The starting design was a 63-residue, three-helix minibinder, modelled with its first two helices against a largely hydrophobic helical surface of a cyclic nucleotide-binding domain-containing protein from the Terrabacteria group. All structures and binding outcomes described here were predicted by computation, and none was measured experimentally.

Target sequence: MAKDDKLDRLARVALFRACSQAELRHIARLAEDVSIAAGDEVVREGTEGREFFAIAEGTATVTRGGGPVATLGPGDYFGELALLGGVPRDASVTAATNMQVIVMGHREFLGLLAEVPSLNAKILAGLARRLHDADVALGGGLRVL

Starting binder sequence: MSDYEIYLAFWAELLEQIPETEKREGESSDEYADRIWERKQAFKEEFMREHGVDDAFLAYLAI

Here is the predicted structure of the unmutated complex.
């Protein structure tokens, strides 16, 4: 995969949107750009994983206990529990379409967060977005105070 | 607090601690990453004790 194509994909991931070009090149050196065929299982519930994933292209279905619980698309990420270590995957993630994903090991991801603190706010915002989307899908409101 | 508010508080507090773990003079990048990891595990244990939650709670709300 050409280096320019990888940097272009990284720049399109919402998590990395505000990163400088120097930061994007740093991420590109730490991360692997992986193609995944539709139907392939990316992570399996109950297994230990030490990888963080960010979706550049395509969509994935998240299942828990055999039932769908979410759909992820470009700009979404999963596997942030890799930061906790020793925690089995609590859901399976399967490619719904052909996908391009950015993959990073937990040590590389942890080091990146320490060196580029602006990503912390983006991770938190993405988590909050997931909770909001889940609440809307279930027809509930968040607590109002 | 709702389960989701506890989960978001966990991540907000965890993410704040990572940049506060400054690299020491003479410390290699690998040694630094290990030390951040250890601090993260200690934080996780303390947070879980303070809020009466466990690993299953955190994993249940994760993807």
């Amino acid at each position: 995969m050409a280096k320019d194509d990888k940097l272009d994909r990284l720049a399109r991931v919402a998590l990395f949107r505000a990163c400088s070009q120097a930061e994007l090149r740093h991420i590109a050196r730490l991360a692997e750009d992986v193609s995944i065929a539709a139907g392939d299982e990316v992570v399996r519930e109950g297994t230990e994983g030490r990888e963080f994933f960010a979706i550049a292209e395509g969509t994935a279905t998240v299942t828990r206990g055999g039932g769908p619980v979410a759909t992820l698309g470009p700009g979404d990420y999963f596997g942030e529990l890799a930061l906790l270590g020793g925690v089995p995957r609590d859901a399976s993630v399967t490619a719904a379409t052909n996908m391009q994903v950015i993959v990073m090991g937990h040590r590389e991801f942890l080091g990146l967060l320490a060196e580029v603190p602006s990503l912390n706010a983006k991770i938190l915002a993405g988590l909050a977005r997931r909770l909001h989307d889940a609440d809307v899908a279930l027809g509930g409101g968040l607590r109002v105070l | 607090m709702s389960d989701y508010e506890i989960y978001l508080a966990f991540w907000a507090e965890l993410l704040e601690q990572i940049p506060e773990t400054e690299k020491r003079e003479g410390e290699s990048s690998d040694e630094y990453a290990d030390r951040i990891w250890e601090r993260k595990q200690a934080f996780k244990e303390e947070f879980m004790r303070e809020h009466g939650v466990d690993d299953a709670f955190l994993a249940y709300l994760a993807i």

In binder helix 1, L8, W11 and L15 lay along target L83, I123, L127 and L131. Helix 2 paired D34 with target R107 and rested W37 on target L84, while the binder's terminal I63 lay against target V62, F78 and R130. Each variant carried mutations in the binder and was compared with the parent, the best design up to that point.

The first variant, F10→I, A12→V, D34→K and I36→R, ranked lower than the starting design. It could not be placed reliably, but D34→K replaced the salt-bridge partner of target R107 with a like charge, and I36→R put a charge where isoleucine had met target L110. Either may have been costly.

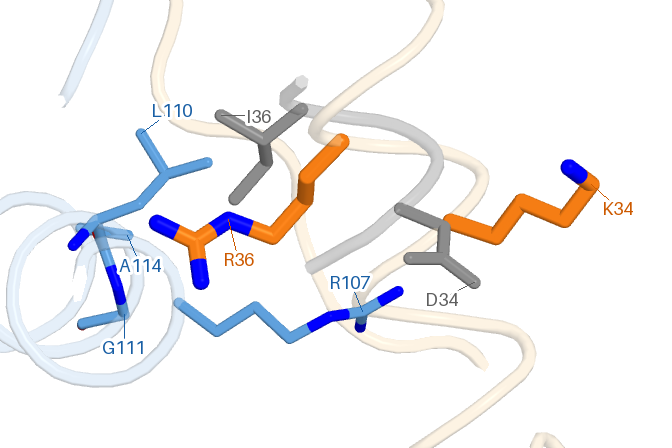
I36→R and D34→K overlaid on the parent's pose near target R107 and L110, with old side chains gray, new ones orange and target residues blue. The close-ups each come from a single predicted structure, whose polar contacts are dashed; the description keeps to bonds found in a majority of the models.

L8→W, W37→Y and Q41→M were predicted to weaken binding, and left the binding mode uncertain. Tryptophan may have crowded the site of L8 among target L127, A128 and L131, and methionine could not reproduce the hydrogen bond from Q41 to the backbone of target L84.

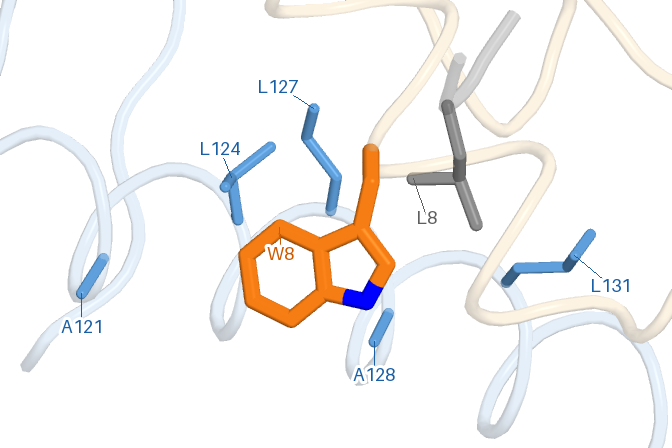
L8→W beside target L124, L127, A128 and L131.

With Y4→K, W11→M, W37→N and Y60→R, predicted affinity was far higher, and this variant became the parent. K4 still lay against target L131 but added a salt bridge to D135, a combination suited to lysine's long, charge-tipped chain. M11 kept contact with target E80 and L127 while releasing L81 and L83, and N37 exchanged packing on target L84 and G85 for a hydrogen bond to H106. R60 retained the backbone hydrogen bond to target R64. Binder L14 and L15 newly reached target L84 and L83, respectively, perhaps because removing the bulky tryptophans let the helices settle, although no single mutation could be credited.

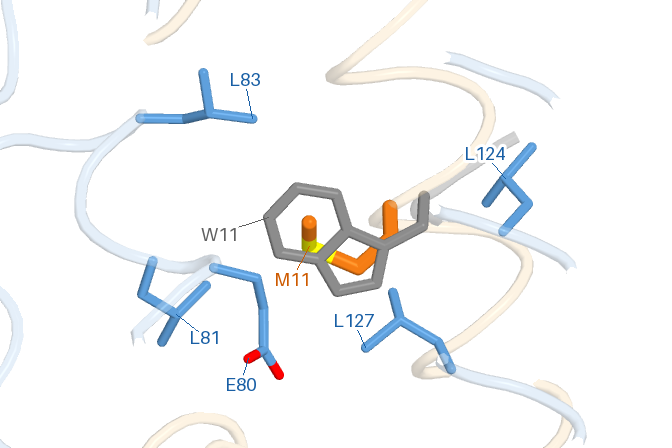
W11→M among target E80, L81, L83 and L127.

K4→D, L15→M, L61→T and A62→I ranked far lower and gave no dependable structure. Aspartate presumably turned the attraction to target D135 into repulsion, while methionine may have fitted less well than L15 against target I123 and L124.

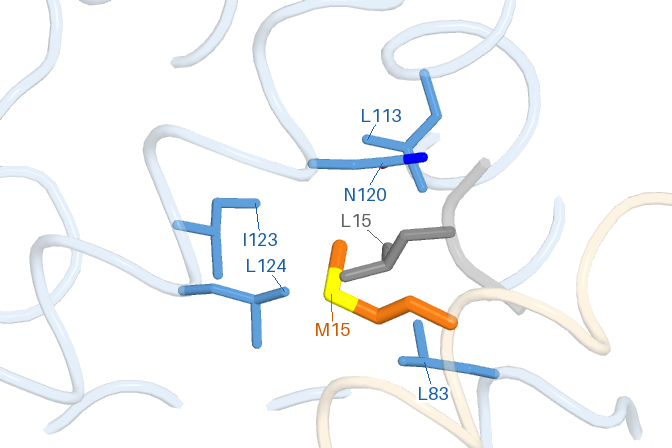
L15→M near target L83, N120, I123 and L124.

Combining L15→K, Y32→F and R60→A was predicted to diminish binding greatly. The new contacts were unresolved, but lysine at the largely nonpolar site of L15 would probably have shed water without gaining a compensating charge partner.

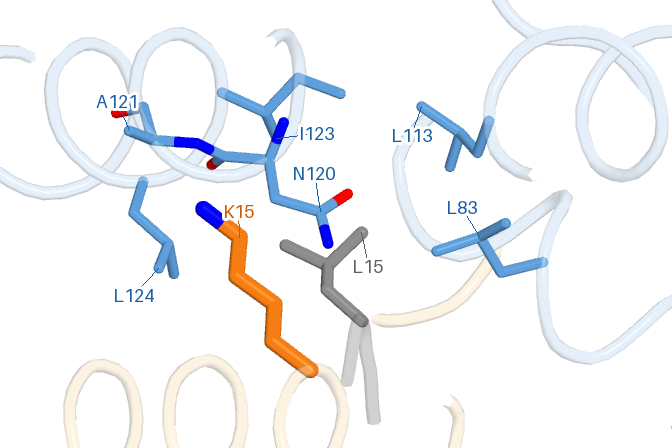
L15→K superimposed on the parent's pose beside target N120, I123 and L124.

For K44→R, D55→E, A59→V and I63→M, predicted affinity was much lower, with no settled placement. In the parent, K44 and D55 had made little or no contact, whereas A59 and I63 had hydrogen-bonded to the target backbone at D90 and G79. Changes in side-chain shape may have disturbed that close approach.

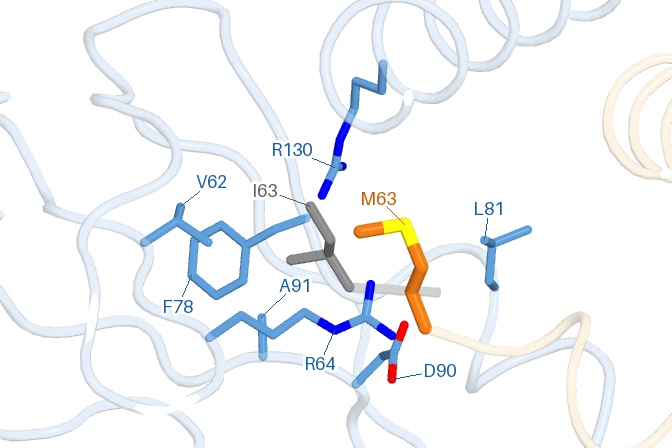
I63→M among target V62, R64, F78 and R130.

A33→L, L61→F and A62→S were predicted to strengthen binding and were carried forward. Alanine had only grazed target R107 and L110, and the longer L33 packed against both, plausibly filling spare room. F61 lost its predecessor's backbone hydrogen bond to target R130 and made only glancing contact, while S62 preserved the contacts with target R64 and L81. The gain came despite weaker ties between the binder's tail and target R89 and D90.

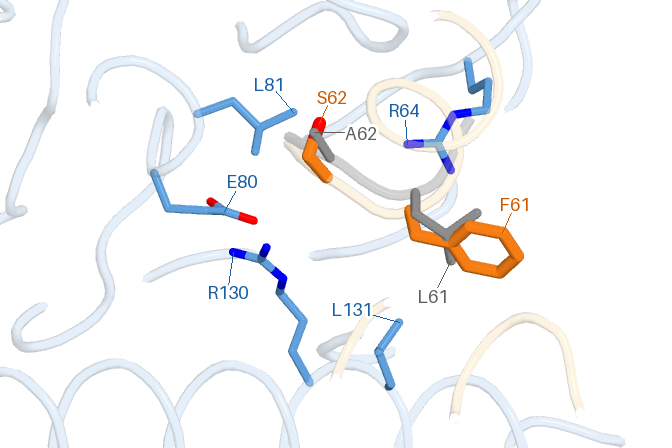
A62→S and L61→F near target R64, E80, L81 and R130.

The variant bearing L14→R, L58→Y and I63→L ranked far lower, and its position on the target was ill defined. Arginine brought charge to where L14 had covered target L83 and L84. Leucine may also have been a poor geometric substitute for the β-branched I63.

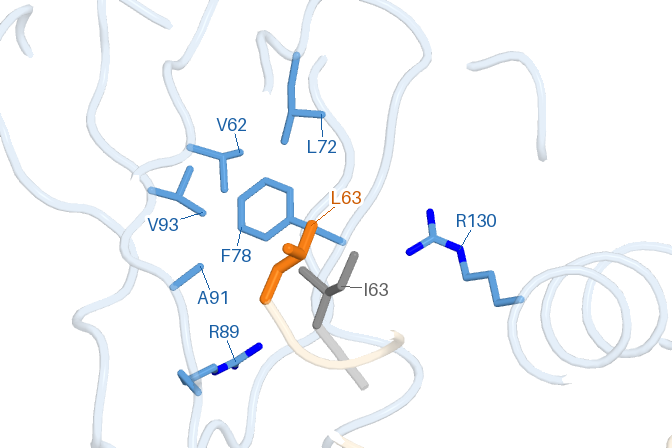
I63→L beside target V62, F78, V93 and R130.

A12→I with I18→M lowered predicted affinity. I12 touched target L124 as alanine had, and M18 kept target L113 and A114 but lost L110. Binder Y32 also slipped off target A114, suggesting a looser fit in this region.

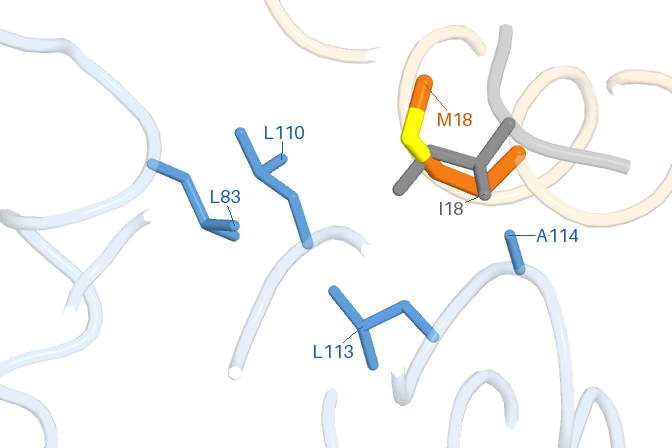
I18→M near target L83, L110, L113 and A114.

K4→I, L15→F and I18→M were predicted to weaken binding sharply. No trustworthy arrangement emerged, but isoleucine could not maintain the salt bridge to target D135, and a rigid phenyl ring may have been too large for the site of L15.

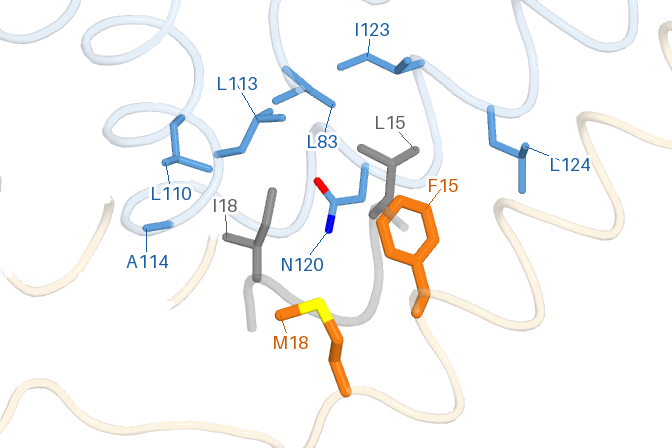
L15→F and I18→M laid over the parent's pose among target L110, L113, I123 and L124.

L8→W, K40→F and A59→K ranked far below the parent, without a well-defined complex. Crowding at binder position 8 was again possible, and phenylalanine could not donate the hydrogen bond that K40 had made to the backbone of target L83.

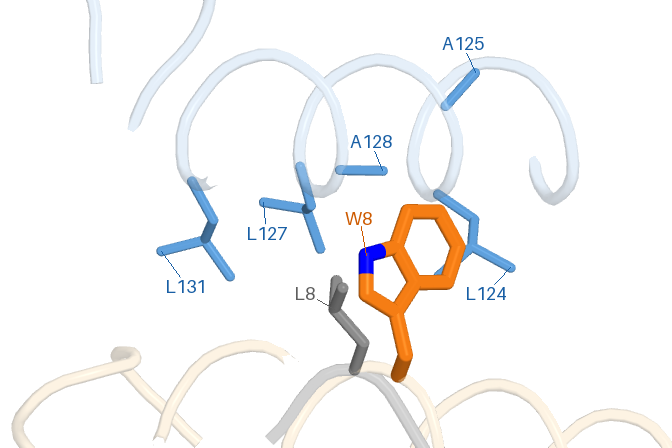
L8→W overlaid on the parent's pose near target L127, A128 and L131.

K4→I, P19→S and D34→E were predicted to diminish binding. I4 lay against target L131 and L142, and S19 hydrogen-bonded to target N120. However, the salt bridges from binder position 4 to target D135 and from position 34 to target R107 were lost, which probably outweighed these gains. Glutamate had the same charge as D34 yet found no stable partner.

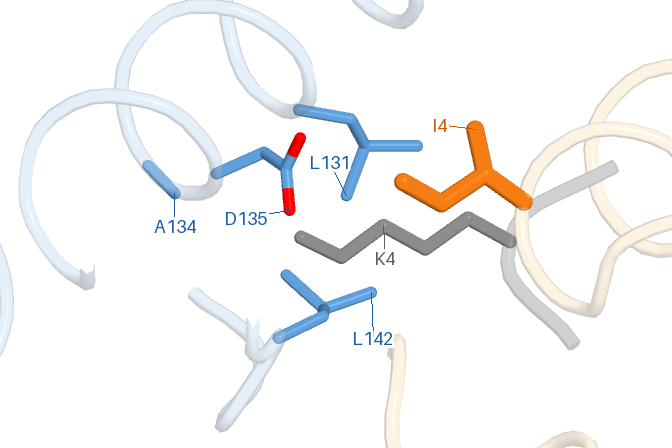
K4→I beside target L131, A134, D135 and L142.

Predicted affinity was lower with M11→L and N37→I. Branched leucine only brushed target E80 and L127, against which the flexible methionine had packed. I37 met target H106, R107 and L110 but gave up the hydrogen bond to H106, and binder I36 lost contact with target L110, so the added nonpolar surface apparently did not compensate.

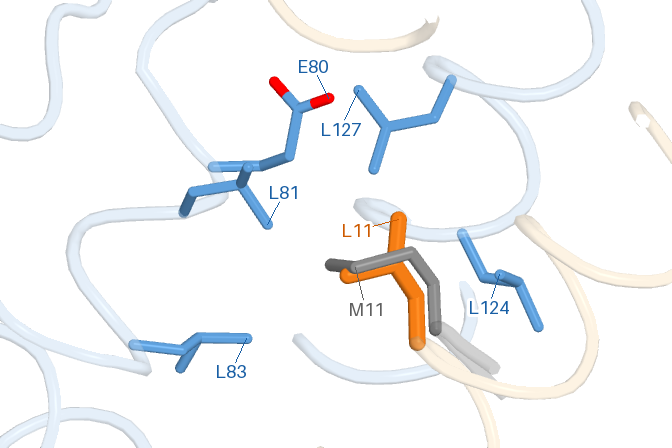
M11→L among target E80, L81, L83 and L127.

The pair L8→T and D30→E ranked far lower. The smaller, more polar threonine scarcely reached target L127 and L131, and E30 lost the salt bridge and backbone hydrogen bond that D30 had made with target R107. The two effects could not be separated.

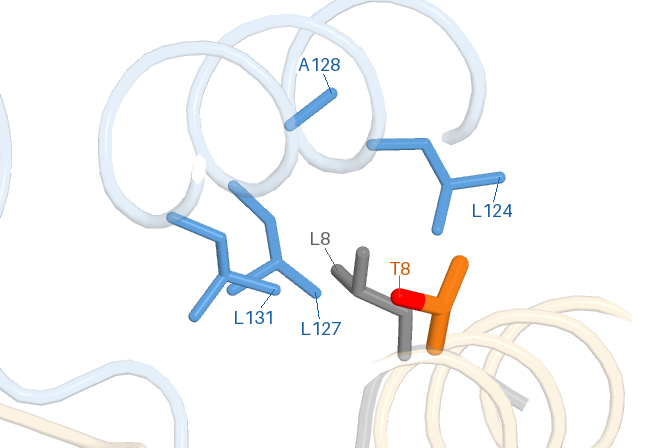
L8→T near target L124, L127, A128 and L131.

E22→P, S29→R and Y32→W were predicted to boost binding, giving a new parent. Where serine had made no lasting contact, R29 formed a salt bridge with target E115, and the broader ring of W32 extended the packing from target A114 onto E115. P22, like the glutamate before it, had no steady target partner, so the contacts did not explain any part it played. Elsewhere, binder Q41 regained a hydrogen bond to the backbone of target L84, while S62 lost its bond to target R64.

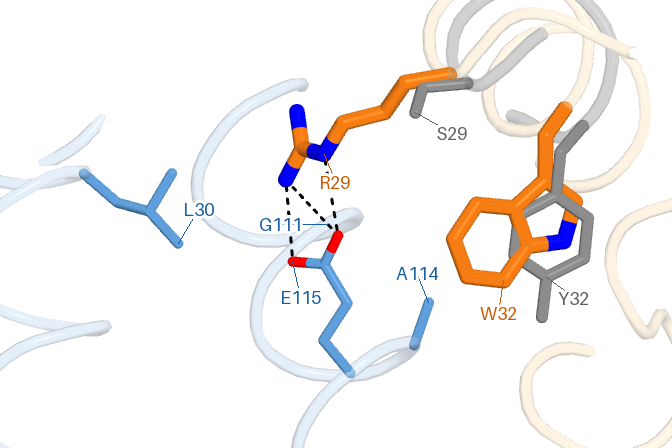
Y32→W and S29→R beside target G111, A114 and E115.

With L8→Y and A59→E, the design ranked lower. Tyrosine kept the contacts of L8 and added target L124, but E59 placed a negative charge close to target D90. Repulsion there was a plausible cause, as was the loss of the hydrogen bond from binder Q41.

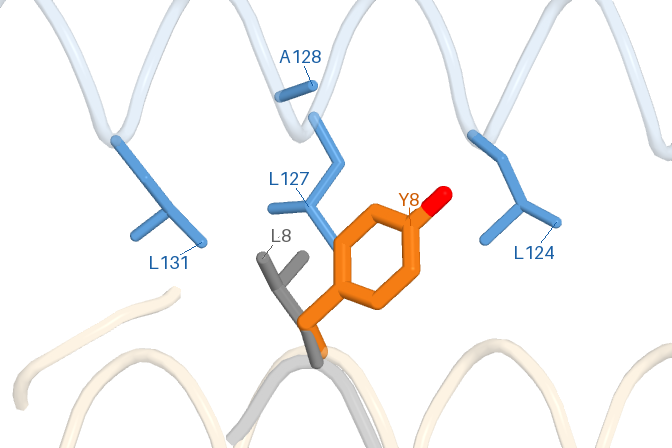
L8→Y against target L124, L127, A128 and L131.

K40→L and R60→Y gave higher predicted affinity and were retained. L40 packed against target L83, giving up lysine's hydrogen bond to that residue's backbone and its contact with target L110. Y60, the starting residue restored, kept the backbone hydrogen bond to target R64 and also packed against it, as aromatic rings often do with arginine. Binder Y7 gained a hydrogen bond to target E80, so part of the benefit may have been indirect.

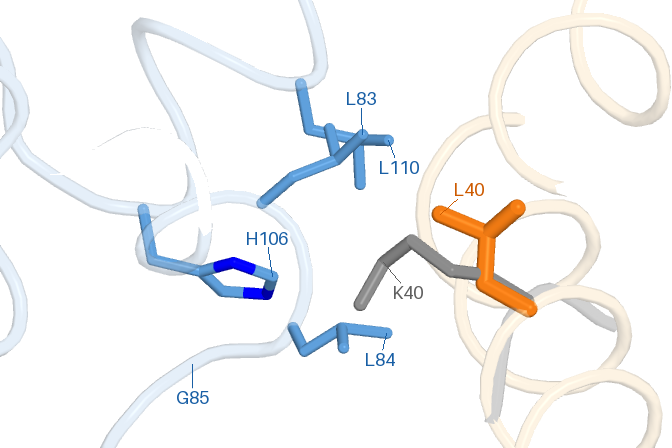
K40→L near target L83, L84, H106 and L110.

This variant was the best overall, ranking far above the start with a confidently predicted interface. It carried Y4→K, W11→M, E22→P, S29→R, Y32→W, A33→L, W37→N, K40→L, L61→F and A62→S.

Final binder sequence: MSDKEIYLAFMAELLEQIPETPKREGESRDEWLDRINERLQAFKEEFMREHGVDDAFLAYFSI

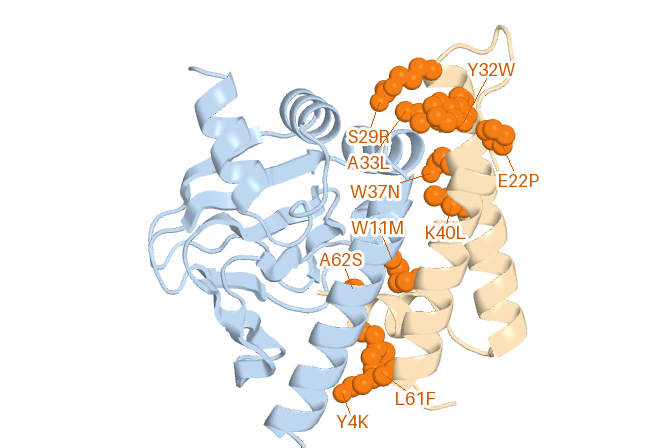
The final complex, with the target pale blue, the binder pale orange and side chains that differ from the start as orange spheres.

Because mutations were always made in groups, the preferences of individual positions remained inferences. The predictions favored a core of medium-sized hydrophobic side chains: binder L8, M11 and L15 along target I123, L124, L127 and A128; binder L14 and L40 on target L83; and binder I18, L33 and I36 over target L110 to A114. They also favored aromatic W32 and Y60 on target E115 and R64, respectively, and I63 against target V62 and F78. Around this core, the higher-ranking designs matched the target's polar groups, with binder K4 facing D135, R29 facing E115, the short acids D30 and D34 facing R107, and N37 facing H106. The predictions argued against replacing L8, L15 or I63, even with other nonpolar residues, against adding charge at binder positions 14, 15 or 36, against lengthening D30 or D34, and against placing like charges beside target D90, R107 or D135.